The target is a cold shock domain-containing protein from Streptomyces.

Target sequence: MPNTRTTSGTVLWRSPRGEFGLITPDGDGQPDLFVHRCDMATEPGAGQPAEGDAVVYELCDSARGPWARNVRKRD

Starting nanobody, numbered sequentially along the chain: QVQLQESGGGLVQPGGSLRLSCIASGRTSSLEVMGWFRQVPGKERTFVSGIYLSDDDTYYVNSVKGRFTISRDRAKNTVYLQMNSLKPEDTAVYYCAALSGLYNRAYWGQGTQVTVSS

Predicted starting complex, target first:
């Protein structure tokens, strides 16, 4: 049984300080995900995902609900 | 687990003012950010203004800076958006948002319509 799966979405918002993001998952019925900067990947030369970017991420189970990790721009 | 109730929308002429309110209830101690997004039919929600609940620092999208002011009343768990010098392009449904780090998710209100037309 997987504890982690790769899925996709869009960055709806990035906080001005850069410490948070909000992701709208591509799948219907999934709640918007609030993500901390430490869970966002930084590509050399590209930086972290920005508002409006298509992203992929690992969705992990946790006691407090699904948690997005390794959020990175889609190709 | 967090419920949000917006109020204060309406119809105004260009240059007019409105004040939106958003009351939060439920498990509000987990919230890190509250704010406002707006949506025009057929388009995605877009950010308007937010407040960091740890230090009350505020921020705005460039198109509303100088015209909109976000504030809150800690005792009432209420966030306000004072909207001055309203323009037709401000016409939208305004949604209150509350962002929880504990539950890694956003909570949304039902929306309140703001219409600016001459």
């Amino acid at each position: 049984m997987p504890n982690t799966r790769t899925t996709s979405g869009t960055v709806l918002w990035r906080s001005p300080r850069g410490e948070f993001g909000l992701i709208t998952p591509d799948g219907d019925g999934q709640p918007d995900l609030f993500v901390h900067r430490c869970d966002m990947a930084t590509e050399p030369g590209a930086g972290q995902p920005a508002e409006g970017d298509a992203v992929v991420y690992e969705l992990c189970d946790s006691a407090r609900g699904p948690w997005a990790r390794n959020v990175r721009k889609r190709d | 687990q967090v419920q949000l109730q917006e109020s204060g929308g309406g119809l105004v002429q260009p240059g007019g003012s409105l004040r939106l309110s958003c009351i939060a209830s439920g498990r509000t101690s987990s919230l890190e950010v509250m704010g406002w997004f707006r949506q025009v039919p057929g388009k995605e929600r877009t950010f308007v203004s937010g407040i960091y609940l740890s230090d009350d620092d505020t921020y705005y999208v460039n198109s509303v800076k100088g015209r909109f002011t976000i504030s809150r009343d800690r005792a009432k768990n209420t966030v306000y958006l004072q909207m001055n010098s309203l323009k037709p392009e401000d016409t939208a449904v305004y949604y209150c948002a509350a962002l929880s780090g504990l539950y890694n998710r956003a909570y949304w209100g039902q929306g309140t319509q703001v219409t600016v037309s001459s």

Every structure and every change in binding described here is computed, not measured.

The first variant changes the binder's Tyr52 to Asp, Tyr59 to Asp, Ser100 to Gln and Ala106 to Trp. Tyr52, in CDR2, lies against the target's Ser15, Arg17, Glu19 and Phe20 and hydrogen-bonds to Glu19, while Tyr59 meets Trp13 and Pro16. In CDR3, Ser100 grazes the target's Phe34, and Ala106 touches Leu22 and pairs backbones with Asp32. The predicted consequence for complex formation is a large loss. No reliable pose emerges, so no single substitution can be blamed, and the starting design remains the baseline.

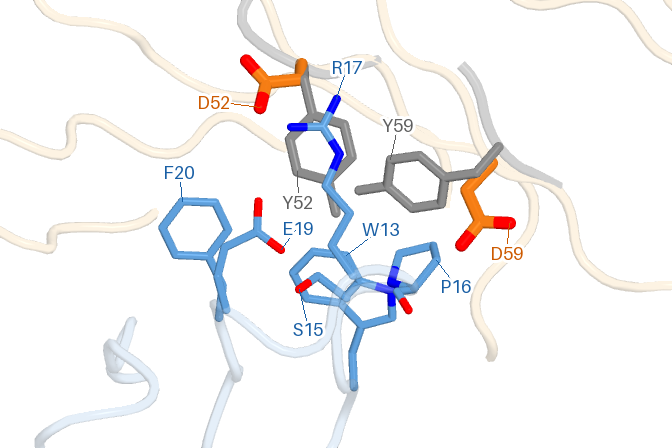
Tyr52 to Asp and Tyr59 to Asp, laid onto the earlier pose, with old side chains gray, new ones orange and target residues, including Trp13, Arg17 and Phe20, blue. Throughout, dashed lines are the polar contacts of just the one model drawn; the text goes by what most predictions agree on, which may be fewer bonds.

Next comes Leu102 to Tyr, at a CDR3 position resting against the target's Arg64. The binder bearing it is predicted to engage the target much more tightly, and it becomes the baseline. Tyr102 still rests on Arg64, while the binder's Arg105 gains contact with the target's Pro31, and its Trp108 with Asp32. Since position 102 keeps the same partner, the benefit may come from how the surrounding loop settles in this particular background.

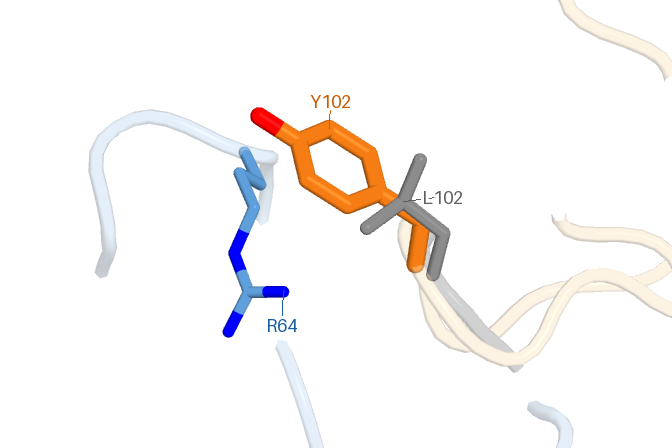
Leu102 to Tyr, with the target's Arg64.

The binder's Arg105, the CDR3 residue lying against the target's Pro31, is changed to His. When this substitution enters the baseline, predicted binding is greatly weakened. His105 only brushes the target's Phe34 and Arg64, and amid other rearrangements the binder's Asn104 loses its backbone hydrogen bond to Phe34. The shorter side chain probably cannot hold the loop as arginine does. Arg105 stays.

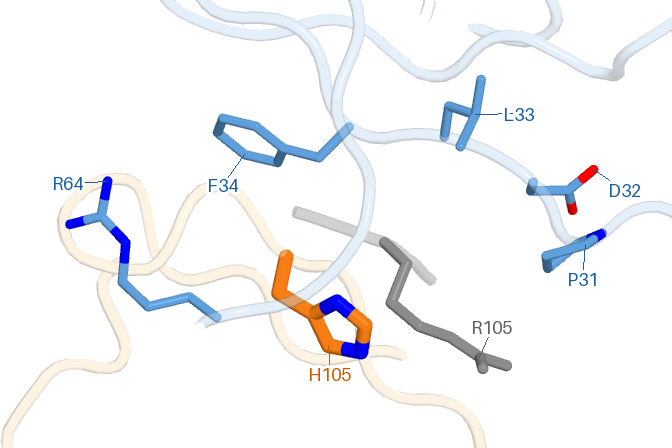
Arg105 to His, with the target's Pro31, Phe34 and Arg64.

Ser100 to Leu alters the CDR3 residue that grazes the target's Phe34. Its computed effect on binding is strongly unfavorable, and the baseline keeps serine. Leucine makes no more of Phe34 than serine did, and a salt bridge appears between the binder's Arg45 and the target's Asp32. These contacts do not explain the loss.

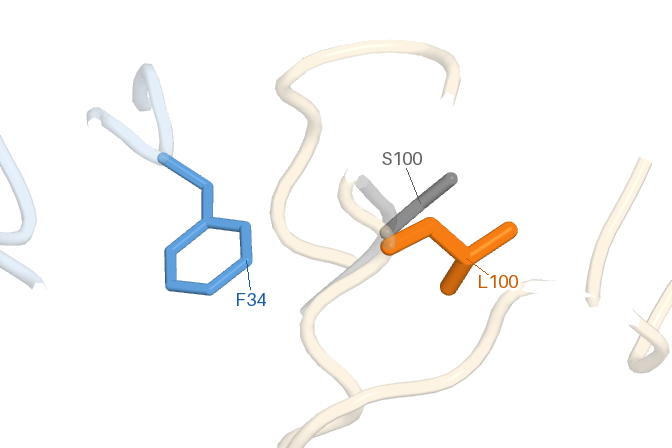
Ser100 to Leu, with the target's Phe34.

Tyr59 to Ile replaces the CDR2 ring that touches the target's Trp13 and Pro16. The prediction for complex formation shows no real difference, so the baseline stands. Ile59 keeps Pro16 but not Trp13, and the binder's Val33 loses touch with the target's Phe20. A smaller hydrophobic side chain seems able to serve here.

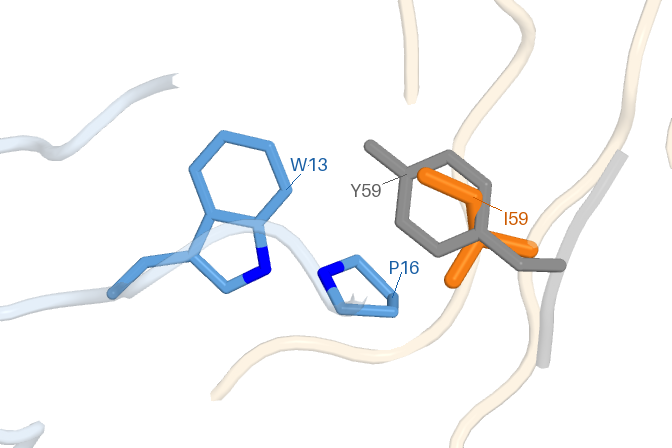
Tyr59 to Ile, with the target's Trp13 and Pro16.

In CDR1, Glu32 to Phe changes a residue that lies along the target's Phe20 and Phe34. This binder is expected to hold the target far less tightly than the baseline does, and it is set aside. Phe32 meets both rings, but the binder's Val33 and Tyr52 come away from Phe20, and its Phe37 from Leu12, despite small gains elsewhere. Adding a ring beside exposed aromatics looks attractive, yet here the bulk probably displaces the neighbors.

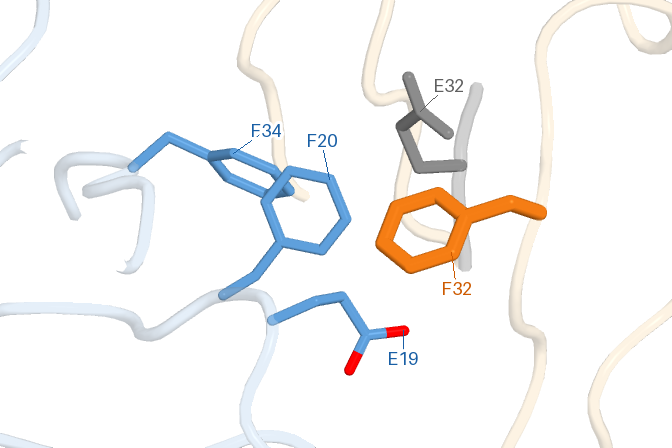
Glu32 to Phe, with the target's Glu19, Phe20 and Phe34.

The next variant combines Glu32 to Phe, Tyr52 to Met, Tyr102 to Gln and Ala106 to Leu. On the target, the baseline residues meet, respectively, Phe20 and Phe34; Arg17, Glu19 and Phe20; Arg64; and Leu22 and Asp32. With these substitutions, modelled binding is severely weakened, and none is kept. The complex cannot be placed with any certainty. Phe32 was damaging alone and may be enough to account for this, so little can be said about the others.

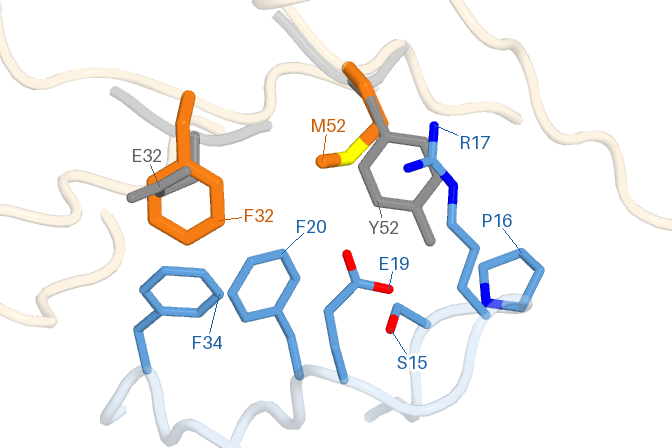
Tyr52 to Met and Glu32 to Phe, laid onto the earlier pose, with the target's Arg17, Glu19, Phe20 and Phe34.

Arg105 to Ala trims the binder side chain that reaches the target's Pro31. The predicted effect is highly unfavorable, and arginine is retained. Ala105 makes only glancing contact with the target's Phe34, and the neighboring Ala106 loses the target's Leu22. As with histidine, the disturbance spreads along CDR3, suggesting that arginine supports the loop as well as touching the target.

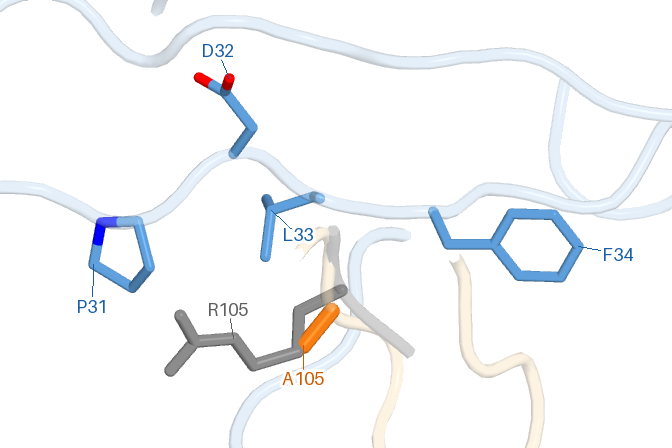
Arg105 to Ala, with the target's Pro31, Asp32 and Phe34.

Tyr102 to Arg changes the binder residue resting on the target's Arg64. The computed result for complex formation is a large loss, leaving the baseline as it is. Arg102 finds no lasting partner. Among other shifts, the binder's Glu32 leaves the target's Phe34, and its Asn104 loses the backbone hydrogen bond to that residue. Repulsion between the two positive charges is a likely cause.

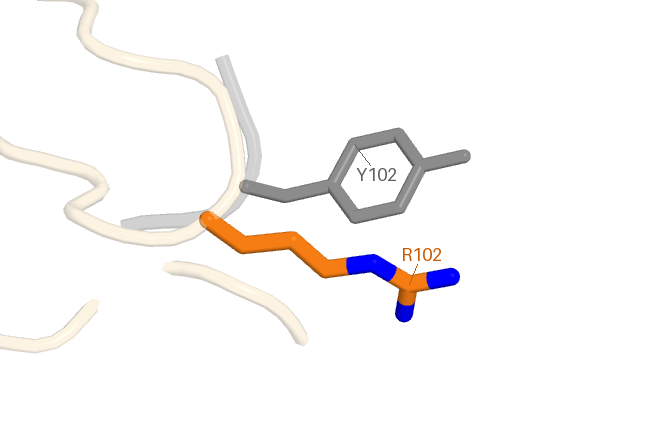
Tyr102 to Arg, with the old binder laid onto the new pose and no target residue near enough to be drawn.

Tyr52 to Phe removes the hydroxyl from a CDR2 residue that now touches the target's Arg17, Glu19 and Phe20 and hydrogen-bonds to the Arg17 backbone. The variant is predicted to engage the target about as tightly as the baseline, which is retained. Phe52 keeps only Phe20. The binder's Asp55 also loses its salt bridge to Arg17, and its Val33 leaves Phe20. These polar contacts apparently add little, perhaps because water can replace them.

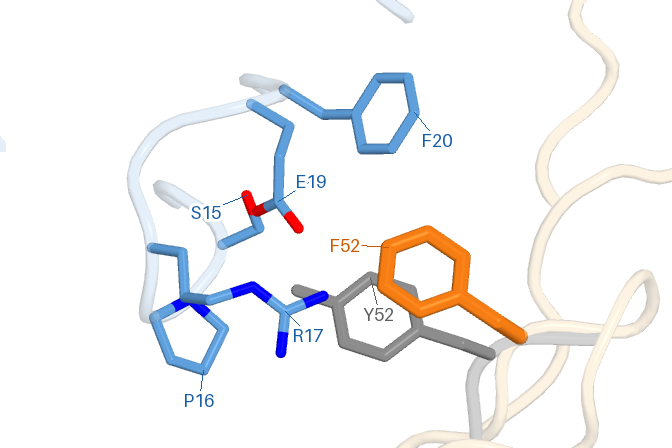
Tyr52 to Phe, with the target's Arg17, Glu19 and Phe20.

Tyr52 to Leu replaces the same tyrosine, with its contacts to the target's Arg17, Glu19 and Phe20. When it is introduced, predicted binding improves, and this variant becomes the baseline. Leu52 touches only Phe20, and the Asp55 salt bridge again disappears, as do the contacts of the binder's Glu32 with Phe20 and Tyr59 with Trp13. In exchange, Glu32 hydrogen-bonds to the target's His36, Phe37 reaches Leu22 and Tyr59 meets Arg17. Since phenylalanine brought no gain, leucine's smaller size probably matters, letting the surfaces fit together differently.

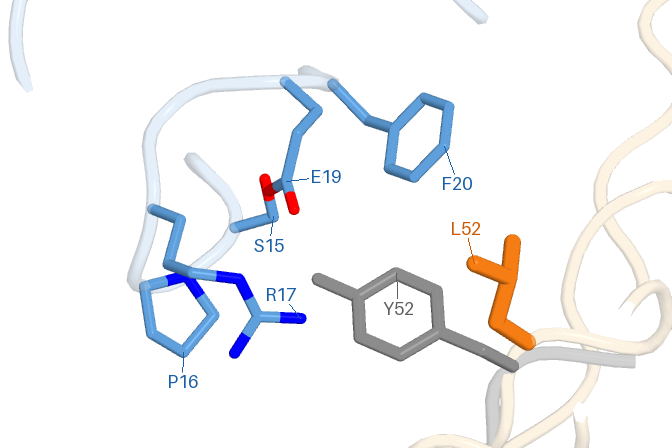
Tyr52 to Leu, with the target's Arg17, Glu19 and Phe20.

The following variant joins Ser30 to Gly, Val33 to Ile, Ser54 to Ala and Asp57 to Glu. Neither serine has a persistent contact, while Val33 touches the target's Phe20 and Asp57 forms a salt bridge with its Arg17. The computed effect on binding is favorable, and all four enter the baseline. Ile33 spans the target's Trp13, Phe20 and Phe34, Glu57 keeps the salt bridge, and Gly30 and Ala54 remain out of contact. The binder's Tyr59 returns from Arg17 and Glu19 to Trp13, and its Trp108 gains contact with Asp32. Better filling of the aromatic patch by isoleucine is a plausible reason, but no variant isolates it.

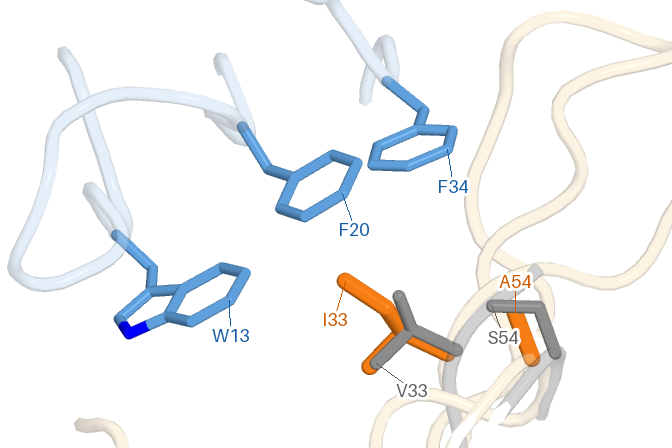
Val33 to Ile and Ser54 to Ala, with the target's Trp13, Phe20 and Phe34.

Glu32 to Asp shortens the binder side chain that lies on the target's Phe34 and hydrogen-bonds to His36. The predicted consequence is a loss, so glutamate stays. Asp32 of the binder still touches Phe34 but misses His36, and Tyr59 slips off the target's Trp13. The charge is unchanged, which points to reach as the missing property.

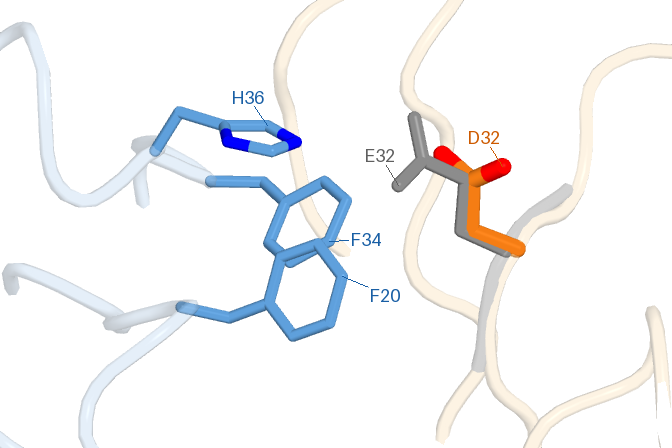
Glu32 to Asp, with the target's Phe20, Phe34 and His36.

Tyr102 to Met replaces a binder ring that now both leans on the target's Arg64 and hydrogen-bonds to it. This variant is expected to bind about as tightly as the baseline and is not adopted. Met102 keeps the contact without the hydrogen bond, suggesting that an uncharged chain along the arginine is sufficient.

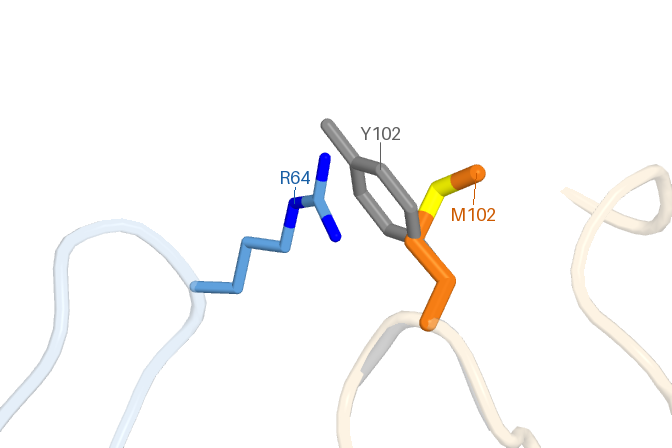
Tyr102 to Met, with the target's Arg64.

Tyr102 to Leu restores the starting residue in place of that same Arg64 partner. With it, modelled binding is essentially unchanged, and the baseline keeps tyrosine. Leu102 lies against the target's Arg64 and hydrogen-bonds to it through its own backbone. The opposite substitution was predicted to be a large gain earlier, so tyrosine's advantage seems to depend on the rest of the binder. A substitution's value can change as others accumulate.

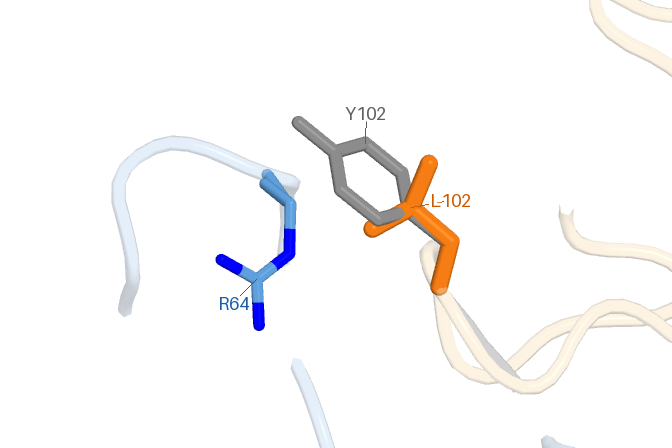
Tyr102 to Leu, with the target's Arg64.

Arg105 to Asp reverses the charge of the binder residue touching the target's Pro31. The predicted effect is strongly unfavorable, and the variant is dropped. The pose shifts, Asp105 has no stable contact, and the binder's Ala106 and Trp108 lose their close fit with the target's Leu22 and Asp32, respectively. Repulsion from Asp32 may contribute, but histidine and alanine also fared badly, so losing arginine's length or charge is the likelier shared cause.

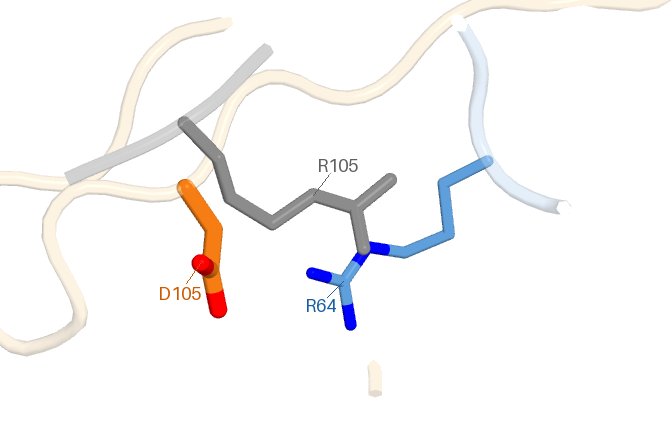
Arg105 to Asp, with the old binder laid onto the new pose and the target's Arg64 drawn.

Ile33 to Arg changes the CDR1 residue seated among the target's Trp13, Phe20 and Phe34. The prediction for complex formation is a large loss, and isoleucine stays. Arg33 keeps only Phe20, the binder's Glu32 loses its bond to His36, and its Phe37 leaves Leu12 and Leu22. Arginine can pair with aromatic rings, but this spot probably has too little room for a long, charged side chain.

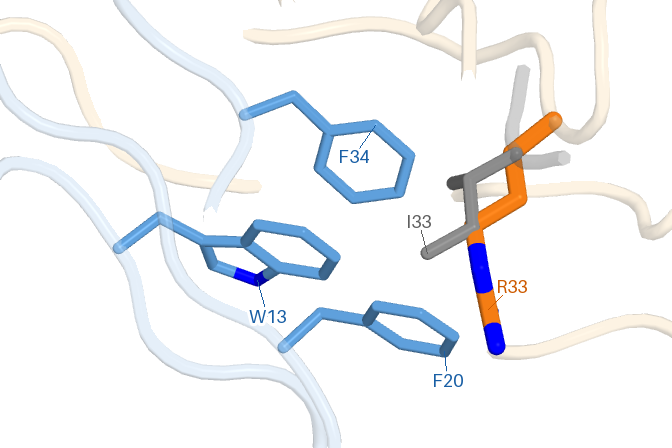
Ile33 to Arg, with the target's Trp13, Phe20 and Phe34.

The best design overall carries Ser30 to Gly, Val33 to Ile, Tyr52 to Leu, Ser54 to Ala, Asp57 to Glu and Leu102 to Tyr. It is predicted to bind far better than the starting nanobody, with a confidently modelled interface.

Final sequence: QVQLQESGGGLVQPGGSLRLSCIASGRTSGLEIMGWFRQVPGKERTFVSGILLADDETYYVNSVKGRFTISRDRAKNTVYLQMNSLKPEDTAVYYCAALSGYYNRAYWGQGTQVTVSS

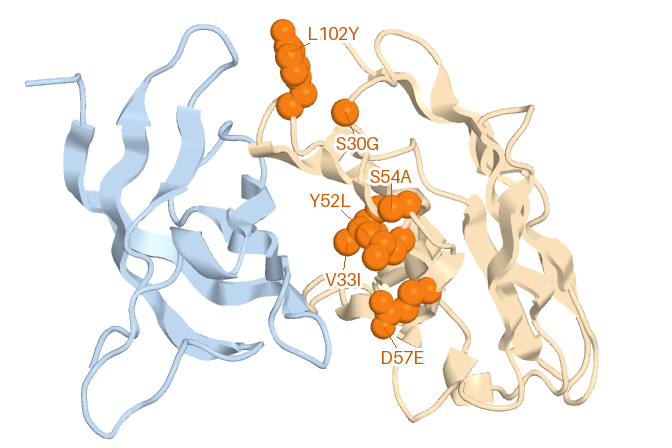
The whole final complex, with the target pale blue, the binder pale orange and side chains that differ from the start as orange spheres.

The predictions favor a binder that covers the target's hydrophobic strand surface, formed by Leu12, Trp13, Phe20, Leu22 and Phe34. The binder's Ile33, Leu52 and Leu99 do this alongside framework residues Phe37, Phe47 and Trp108. Modest aliphatic side chains suit positions 33 and 52, while 59 accepts tyrosine or isoleucine against the target's Pro16. In CDR3, Asn104 and Ala106 form backbone hydrogen bonds with the target's Phe34 and Asp32, a pairing that seems worth preserving.

Around that core, the predictions favor binder glutamate at 32, long enough to reach the target's His36, and arginine at 105 beside its Pro31. An acidic residue at 57 maintains the salt bridge to the target's Arg17. Position 102, which flanks the target's Arg64 together with Tyr103, takes uncharged tyrosine, methionine or leucine in the final background. The changes to avoid are arginine at 33 or 102, phenylalanine or aspartate at 32, leucine at 100, and histidine, alanine or aspartate in place of Arg105.